# Interface mutations in a minibinder for peptidoglycan-associated protein

The target was a bacterial peptidoglycan-associated protein.

Target sequence: MKSFFQICLILLVGSVFINCQNKKIAAPTSNYSLQSVYFDYDQDFIRGDATGSMQGNAGYLKQHPNTTVTIEGNCDSRGTNEYNLALGQRRATSSKNYLVNLGISPSRMNTVSYGEEKQVCYNNNESCWQRNRRVDLRR

Starting binder: MSLREEARRKALEYIAAGLSDDMTILGKMVYQMASNPNVSDDKLRRAFSQVKKIGDKKLAEQAAQ

The predicted pose of the binder on its target:
């Protein structure tokens, strides 16, 4: 007599696991887009406030599994061209490594640095420099 | 010599010369770009041109010491 109750419990547990797996593989949100990621002065680590942008970038790449992107590192204009080229490359590499940890294959991501050569803002103030301290993701 | 062959050769030269930590990063960047067919020749040429200007100057300075 207990066998029916035990069988129902096992089937319910199995259904929960199947449903959890199905939820995990449910269609991703349709609103993922590639987003720039911003950095503090002279830093190449991913800030805590960039988590949402990086999850969005990973989501986009998971939605488009055959897409390769270029991660383009950029700096504000303070410092030498050599220093900023290397800093931009470190920013691009940090961003790539972050996405690898979110499950994106390294073979899908290229890195390049433009250093200070691709400014999006030219004023000498913090709000402008912040806009330039970024990586862009390009397909 | 093709663009990709030249870029790889110069990148290895900059790395082997031990010019600076930054030049090692930039040499590795150029080498990886030149070795990856998904990187366009235009992107490689632009990046290699910037790195070559710096790297060749540093090689010349090293040779003058």
């Amino acid at each position: 007599m207990k066998s029916f109750f035990q069988i129902c419990l096992i089937l319910l547990v199995g259904s929960v696991f199947i449903n959890c797996q199905n939820k995990k593989i449910a269609a991703p949100t349709s609103n993922y887009s590639l987003q720039s990621v911003y950095f503090d002065y002279d830093q190449d680590f991913i800030r805590g406030d960039a988590t949402g942008s990086m999850q969005g970038n990973a989501g986009y790449l998971k939605q488009h599994p055959n897409t390769t992107v270029t991660i383009e590192g950029n700096c504000d204009s303070r410092g030498t061209n050599e220093y900023n080229l290397a800093l931009g490359q470190r920013r691009a590499t940090s961003s790539k490594n972050y996405l690898v940890n979110l499950g994106i294959s390294p073979s899908r991501m290229n890195t390049v640095s433009y250093g200070e050569e691709k400014q999006v803002c030219y004023n000498n103030n913090e709000s402008c420099w912040q806009r330039n301290r970024r990586v862009d993701l390009r397909r | 010599m093709s663009l990709r062959e030249e870029a790889r050769r110069k990148a290895l030269e900059y790395i082997a010369a031990g010019l600076s930590d930054d030049m090692t990063i930039l040499g590795k960047m150029v080498y990886q770009m030149a070795s990856n067919p998904n990187v366009s020749d235009d992107k490689l040429r632009r990046a290699f041109s910037q790195v070559k200007k710096i790297g060749d100057k540093k090689l010349a300075e090293q040779a003058a010491q």

All structures and outcomes were computed, and none was measured by experiment.

## 1. K43P

Binder K43, in helix 3, only grazed target T70, E72 and Y114. With K43P applied, binding was predicted to strengthen, and the mutation was carried forward. Proline kept just a light touch on Y114, so the contacts did not explain the gain. Its rigid ring may have steadied the start of the helix.

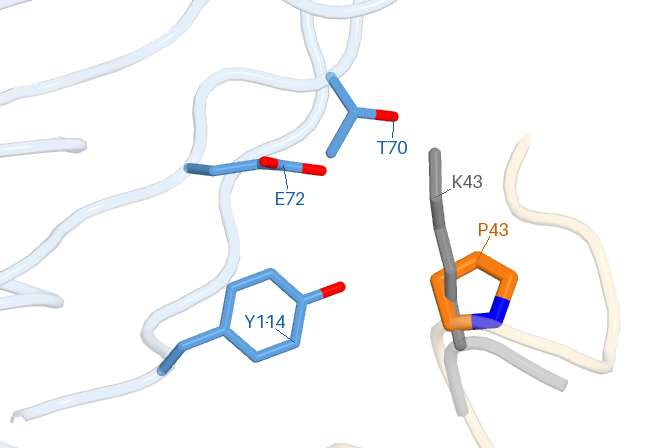
K43P near target T70, E72 and Y114, with the old side chain in gray, the new one in orange and target residues in blue. Here and below, any dashes link polar atoms that lie close in one sampled model; only those that persist from model to model count as bonds in the text.

## 2. V39G/Q50E

Binder V39, in a loop, rested against target N110, while Q50 in helix 3 lay against target L85. For the V39G/Q50E variant, predicted affinity fell far below that of the best design so far.

Glycine held no lasting contact. E50 hydrogen-bonded to target N81 but pressed against the similarly charged E117. Lost packing, a floppier loop or charge repulsion could each have contributed.

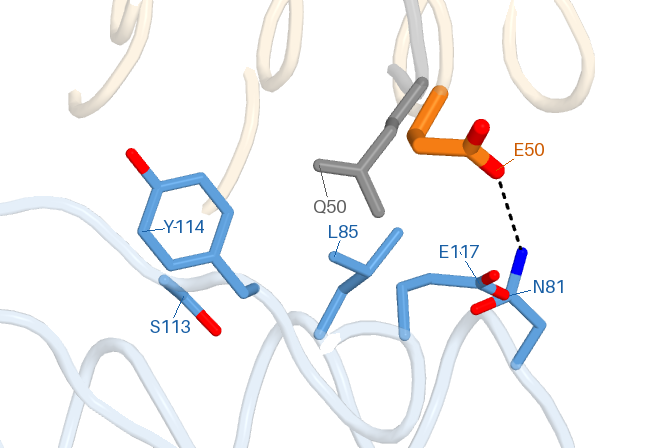
Q50E with target N81, L85, Y114 and E117.

## 3. A47V

Binder A47, in helix 3, just reached V112 on a target strand. The binder with A47V was predicted to outbind the best design so far and replaced it. Valine nestled against target V112 and Y114, probably filling space beside these hydrophobic groups that alanine had left empty.

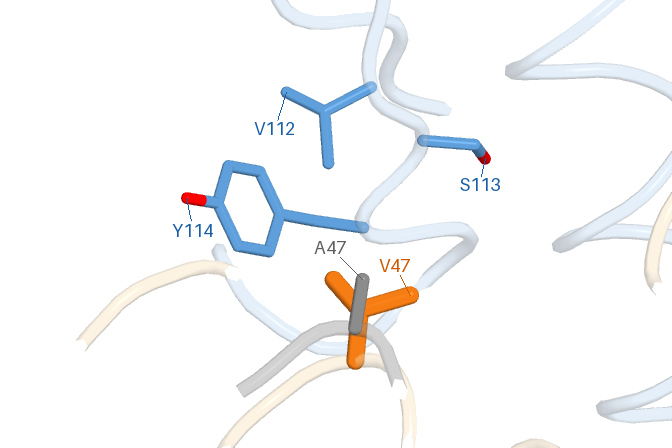
A47V with target V112, S113 and Y114.

## 4. M23L/M29I

In binder helix 2, M23 leaned on target E82, and M29 spanned target Q89, V112 and S113. With M23L/M29I built in, the target was expected to find the binder a far looser partner, and the pair was discarded.

The binder settled in a different position. L23 had no stable contact, and I29 met target L85, Y114 and E117 instead. Binder S20 lost its hydrogen bond to target E82, and binder D22 left E82 and A86. Branched side chains may have fitted poorly where flexible methionines had been, though the two effects could not be separated.

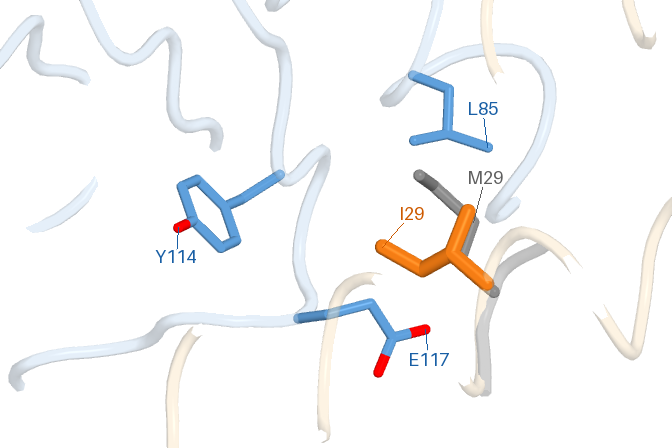
M29I with target L85, Y114 and E117, the old binder overlaid on the new pose.

## 5. I25L/V47A

Binder I25, in helix 2, covered A86, Q89 and R90 on a target helix, and V47 sat against target V112 and Y114. I25L/V47A lowered predicted affinity sharply and was not kept.

L25 retained A86 and Q89 but lost R90, while A47 only brushed V112 and S113. Undoing the earlier valine gain probably accounted for some of the drop. The cost of leucine alone remained unknown.

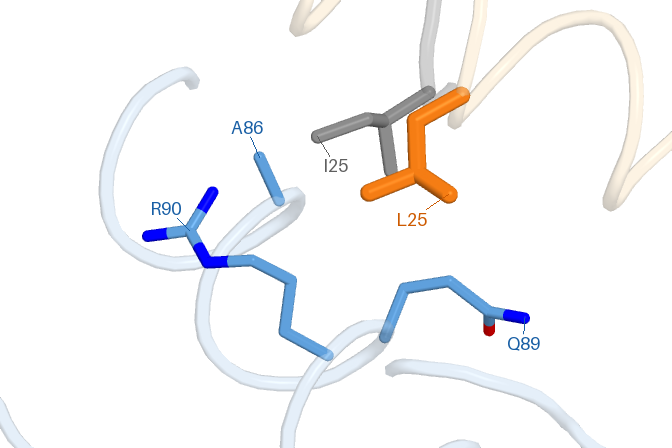
I25L with target A86, Q89 and R90.

## 6. N36D/I54K

Binder N36, in a loop, hydrogen-bonded to target N110, and I54 in helix 3 rested on target N81 and E82. When N36D/I54K was applied, modelled binding weakened greatly, and the variant was dropped.

No reliable bound arrangement emerged, so there were no new contacts to interpret. Aspartate lacks asparagine's side-chain hydrogen-bond donor, and lysine put a charge where a compact hydrophobic group had been. Either could have mattered.

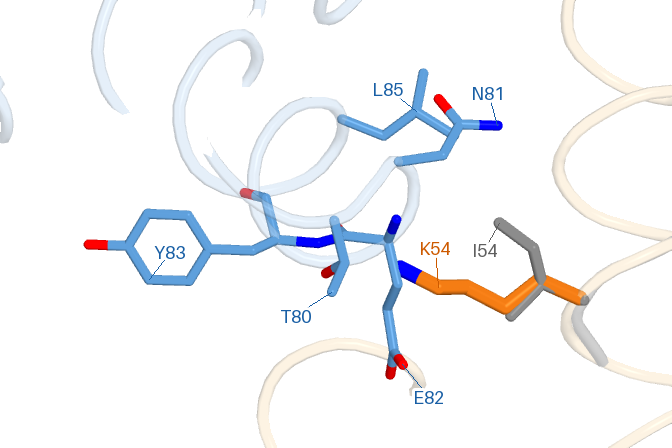
I54K with target N81, E82 and L85, the variant overlaid on the earlier design's pose.

## 7. M33K

Binder M33, in helix 2, made a hydrophobic contact with target V112. The M33K variant had far lower predicted affinity than the best design so far and could not be placed on the target with confidence. Lysine resembles methionine in length, so the likely problem was its charge, which is costly to bury against valine.

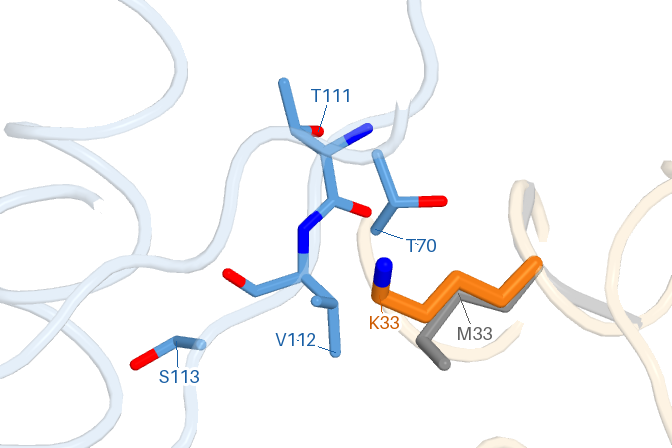
M33K with target T111, V112 and S113, the variant overlaid on the earlier design's pose.

## 8. M29V

Binder M29 bridged Q89 on the target helix and V112 and S113 on the target strand. The binder with M29V was predicted to underperform the best design so far by a wide margin, and its placement was uncertain. Valine was probably too short to span the two surfaces, and its branching close to the backbone also suits a helix less well.

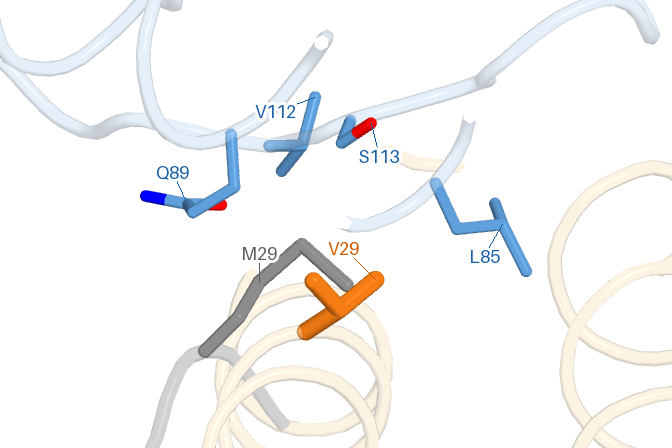
M29V with target L85, Q89, V112 and S113.

## 9. M33I

Binder M33 lay against target V112. With M33I engineered in, the target was expected to find an essentially unchanged partner, so methionine stayed. Isoleucine preserved the V112 contact. Set beside the lysine result, this suggested that nonpolar character mattered more here than exact shape.

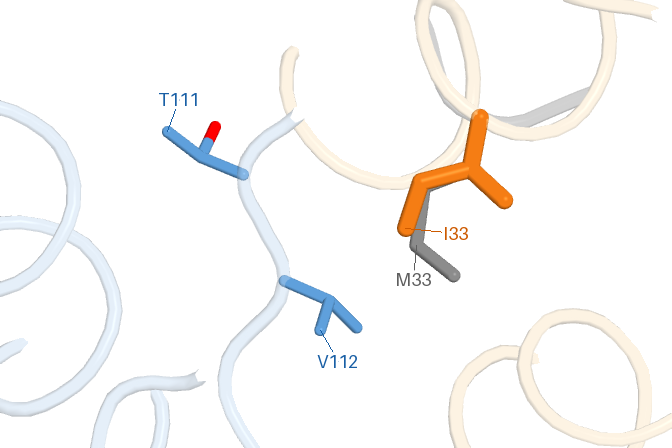
M33I with target T111 and V112.

## 10. Q50T

Binder Q50 sat against target L85. Q50T left predicted affinity about level and was not adopted. Threonine also touched L85, and binder R46 gained a hydrogen bond to the backbone of target E117, with no net benefit. A smaller, uncharged side chain appeared to be enough at this position.

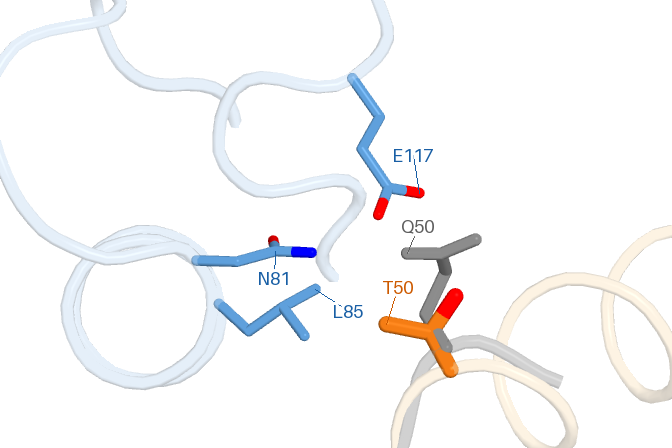
Q50T with target N81, L85 and E117.

## 11. M29N

Binder M29 contacted target Q89, V112 and S113. When M29N was applied, binding was predicted to weaken, and methionine was retained.

Asparagine touched S113 and hydrogen-bonded to its backbone, but the binder moved. Binder L26, M33 and N36 picked up target E82, Y114 and T70, respectively. Meanwhile binder S20 lost its bond to target E82, and binder D22 came away from E82 and A86. The short amide apparently could not hold the arrangement that methionine had supported.

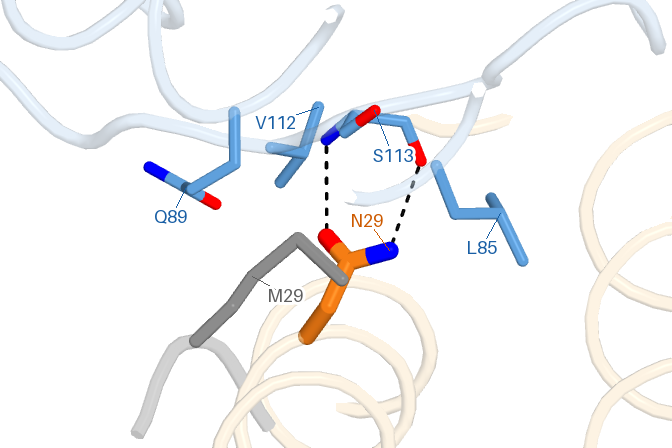
M29N with target Q89, V112 and S113.

## 12. L26I/V47Q

Binder L26, in helix 2, lay on target L85 and A86, and V47 on target V112 and Y114. For the L26I/V47Q variant, predicted affinity increased relative to the best design so far, and both mutations were carried forward.

I26 kept the same hydrophobic partners. Q47 stayed against Y114 and hydrogen-bonded to target E117 and the backbone of S113, while binder R46 lost contact with target K118. Glutamine's reach to these polar groups was a plausible source of the gain, but neither mutation was tested alone.

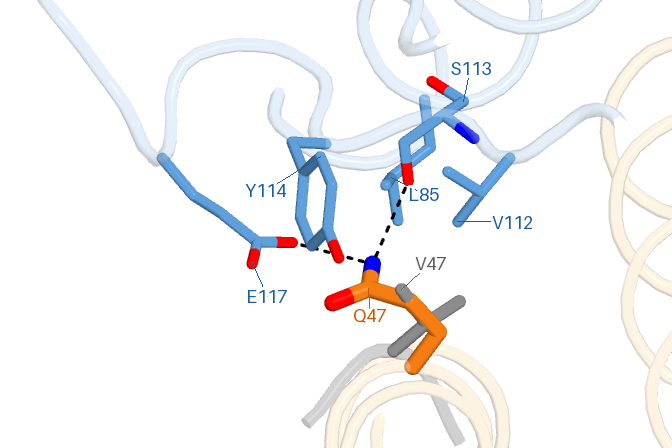
V47Q with target V112, S113, Y114 and E117.

## 13. R46H

Binder R46, in helix 3, rested on target Y114 and formed a salt bridge with target E117. The binder with R46H was predicted to roughly match the best design so far, which kept its arginine.

Histidine lay against both residues and hydrogen-bonded to E117. Elsewhere, binder N38 and Q47 gained contacts with target T68 and V112, respectively, and binder Q50 lost a hydrogen bond to target N81. The salt bridge thus seemed replaceable by another polar interaction.

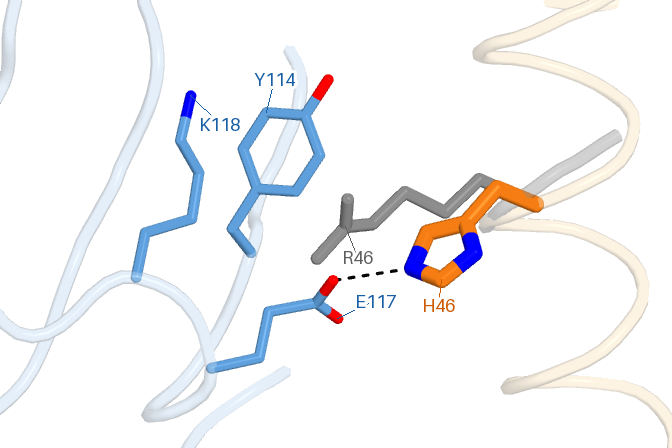
R46H with target Y114, E117 and K118.

## 14. I26M

Binder I26 sat on target L85 and A86. With I26M introduced, the target was expected to find the binder a much looser partner, and isoleucine stayed.

Methionine kept L85 but traded A86 for E82. Binder S20 lost its hydrogen bond to target E82, and binder D22 drew away from the same residue. The longer chain may have intruded on their space, whereas the more compact leucine and isoleucine had both fitted.

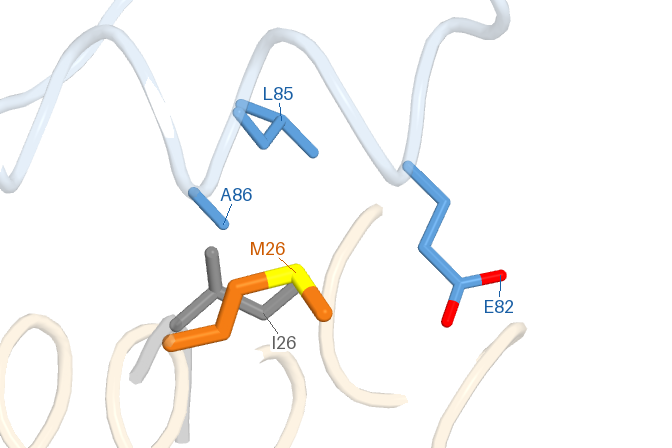
I26M with target E82, L85 and A86.

## 15. D22S

Binder D22, in helix 2, touched target A86 and E82, despite sharing the latter's negative charge. D22S kept predicted affinity about the same and was not taken forward. Serine contacted only E82. Relief from repulsion may have been offset by the lost A86 contact, or neither may have counted for much.

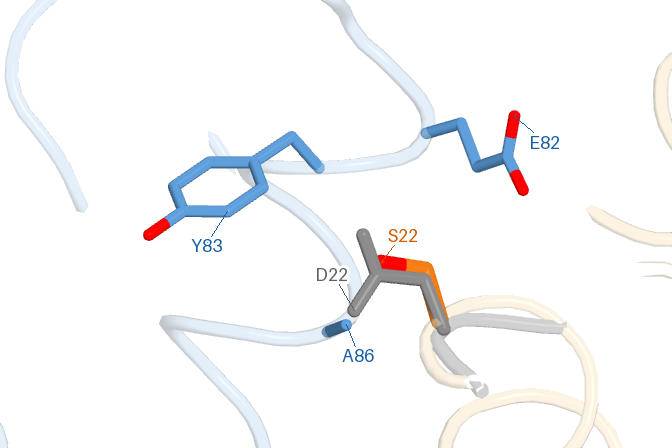
D22S with target E82, Y83 and A86.

## 16. I25Y

Binder I25 lay across target A86, Q89 and R90. When I25Y was applied, modelled binding weakened sharply, and the mutation was discarded.

Tyrosine reached the same residues, but binder M29 lost target V112 and S113, and binder M33 lost V112. Binder P43 gained target N110, while binder R46 gained V112 and a salt bridge with target E72, without making up the loss. The bulky ring probably levered helix 2 away from the target strand.

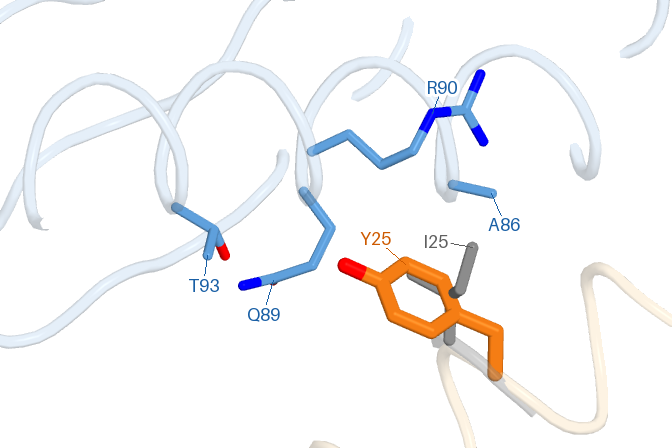
I25Y with target A86, Q89, R90 and T93.

## 17. I54H

Binder I54 leaned against target E82. For the I54H variant, predicted affinity dropped far below that of the best design so far.

Histidine touched target N81 and E82 and hydrogen-bonded to N81, while binder Q50 lost its own bond to N81. The ring may simply have taken over an existing partner, at the cost of isoleucine's hydrophobic fit.

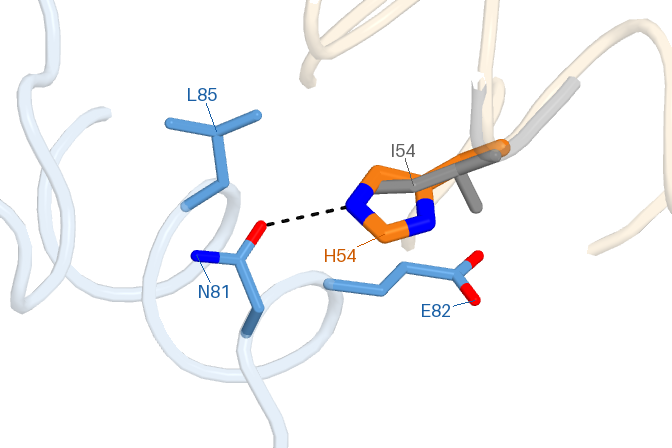
I54H with target N81, E82 and L85.

## 18. M29Q

Binder M29 lay against target Q89, V112 and S113. The binder with M29Q was predicted to fall well short of the best design so far.

Glutamine hydrogen-bonded to target Q89 and T111, including the T111 backbone, but left V112 and S113. Binder Q47 lost target Y114, to which binder R46 now hydrogen-bonded, and binder Q50 exchanged its bond to target N81 for contact with L85. Glutamine is close to methionine in length, so reach alone seemed insufficient without a nonpolar end.

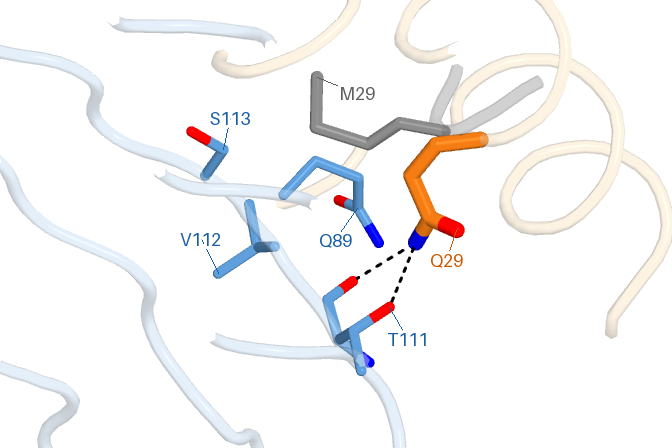
M29Q with target Q89, T111, V112 and S113.

## What the predictions favored

The best design overall came from variant 12 and carried L26I/K43P/A47Q relative to the start. It was predicted to bind far better than the starting design, with a confidently modelled interface.

Final binder: MSLREEARRKALEYIAAGLSDDMTIIGKMVYQMASNPNVSDDPLRRQFSQVKKIGDKKLAEQAAQ

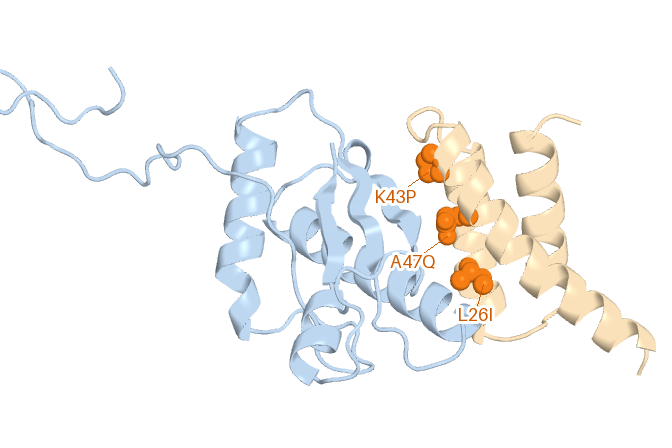
The final complex, with the target in pale blue, the binder in pale orange and side chains that differ from the start as orange spheres.

The predictions favored a hydrophobic core on binder helix 2, laid across the target's L85–R90 helical stretch and V112 strand. Binder position 29 needed methionine's long, unbranched, nonpolar chain, as every variant replacing it fared worse. Isoleucine suited position 25, leucine or isoleucine position 26, and methionine or isoleucine position 33.

On binder helix 3, the models preferred proline at 43, isoleucine at 54 and more than alanine at 47, where the final glutamine reached target S113, Y114 and E117. Positions 46 and 50 tolerated histidine and threonine, as position 22 in helix 2 tolerated serine. Around the core, binder S20 and K58 paired with target E82, Q32 with the target T111 backbone, and N36 and V39 with target N110, though none of these was tested alone.

The predictions argued against a charge at binder position 33, an aromatic ring at 25, methionine at 26, histidine at 54, and short or polar side chains at 29. Acid at 50, near target E117, was suspect but never isolated. Above all, they favored keeping the hydrophobic fit, since new hydrogen bonds did not compensate when it was disturbed.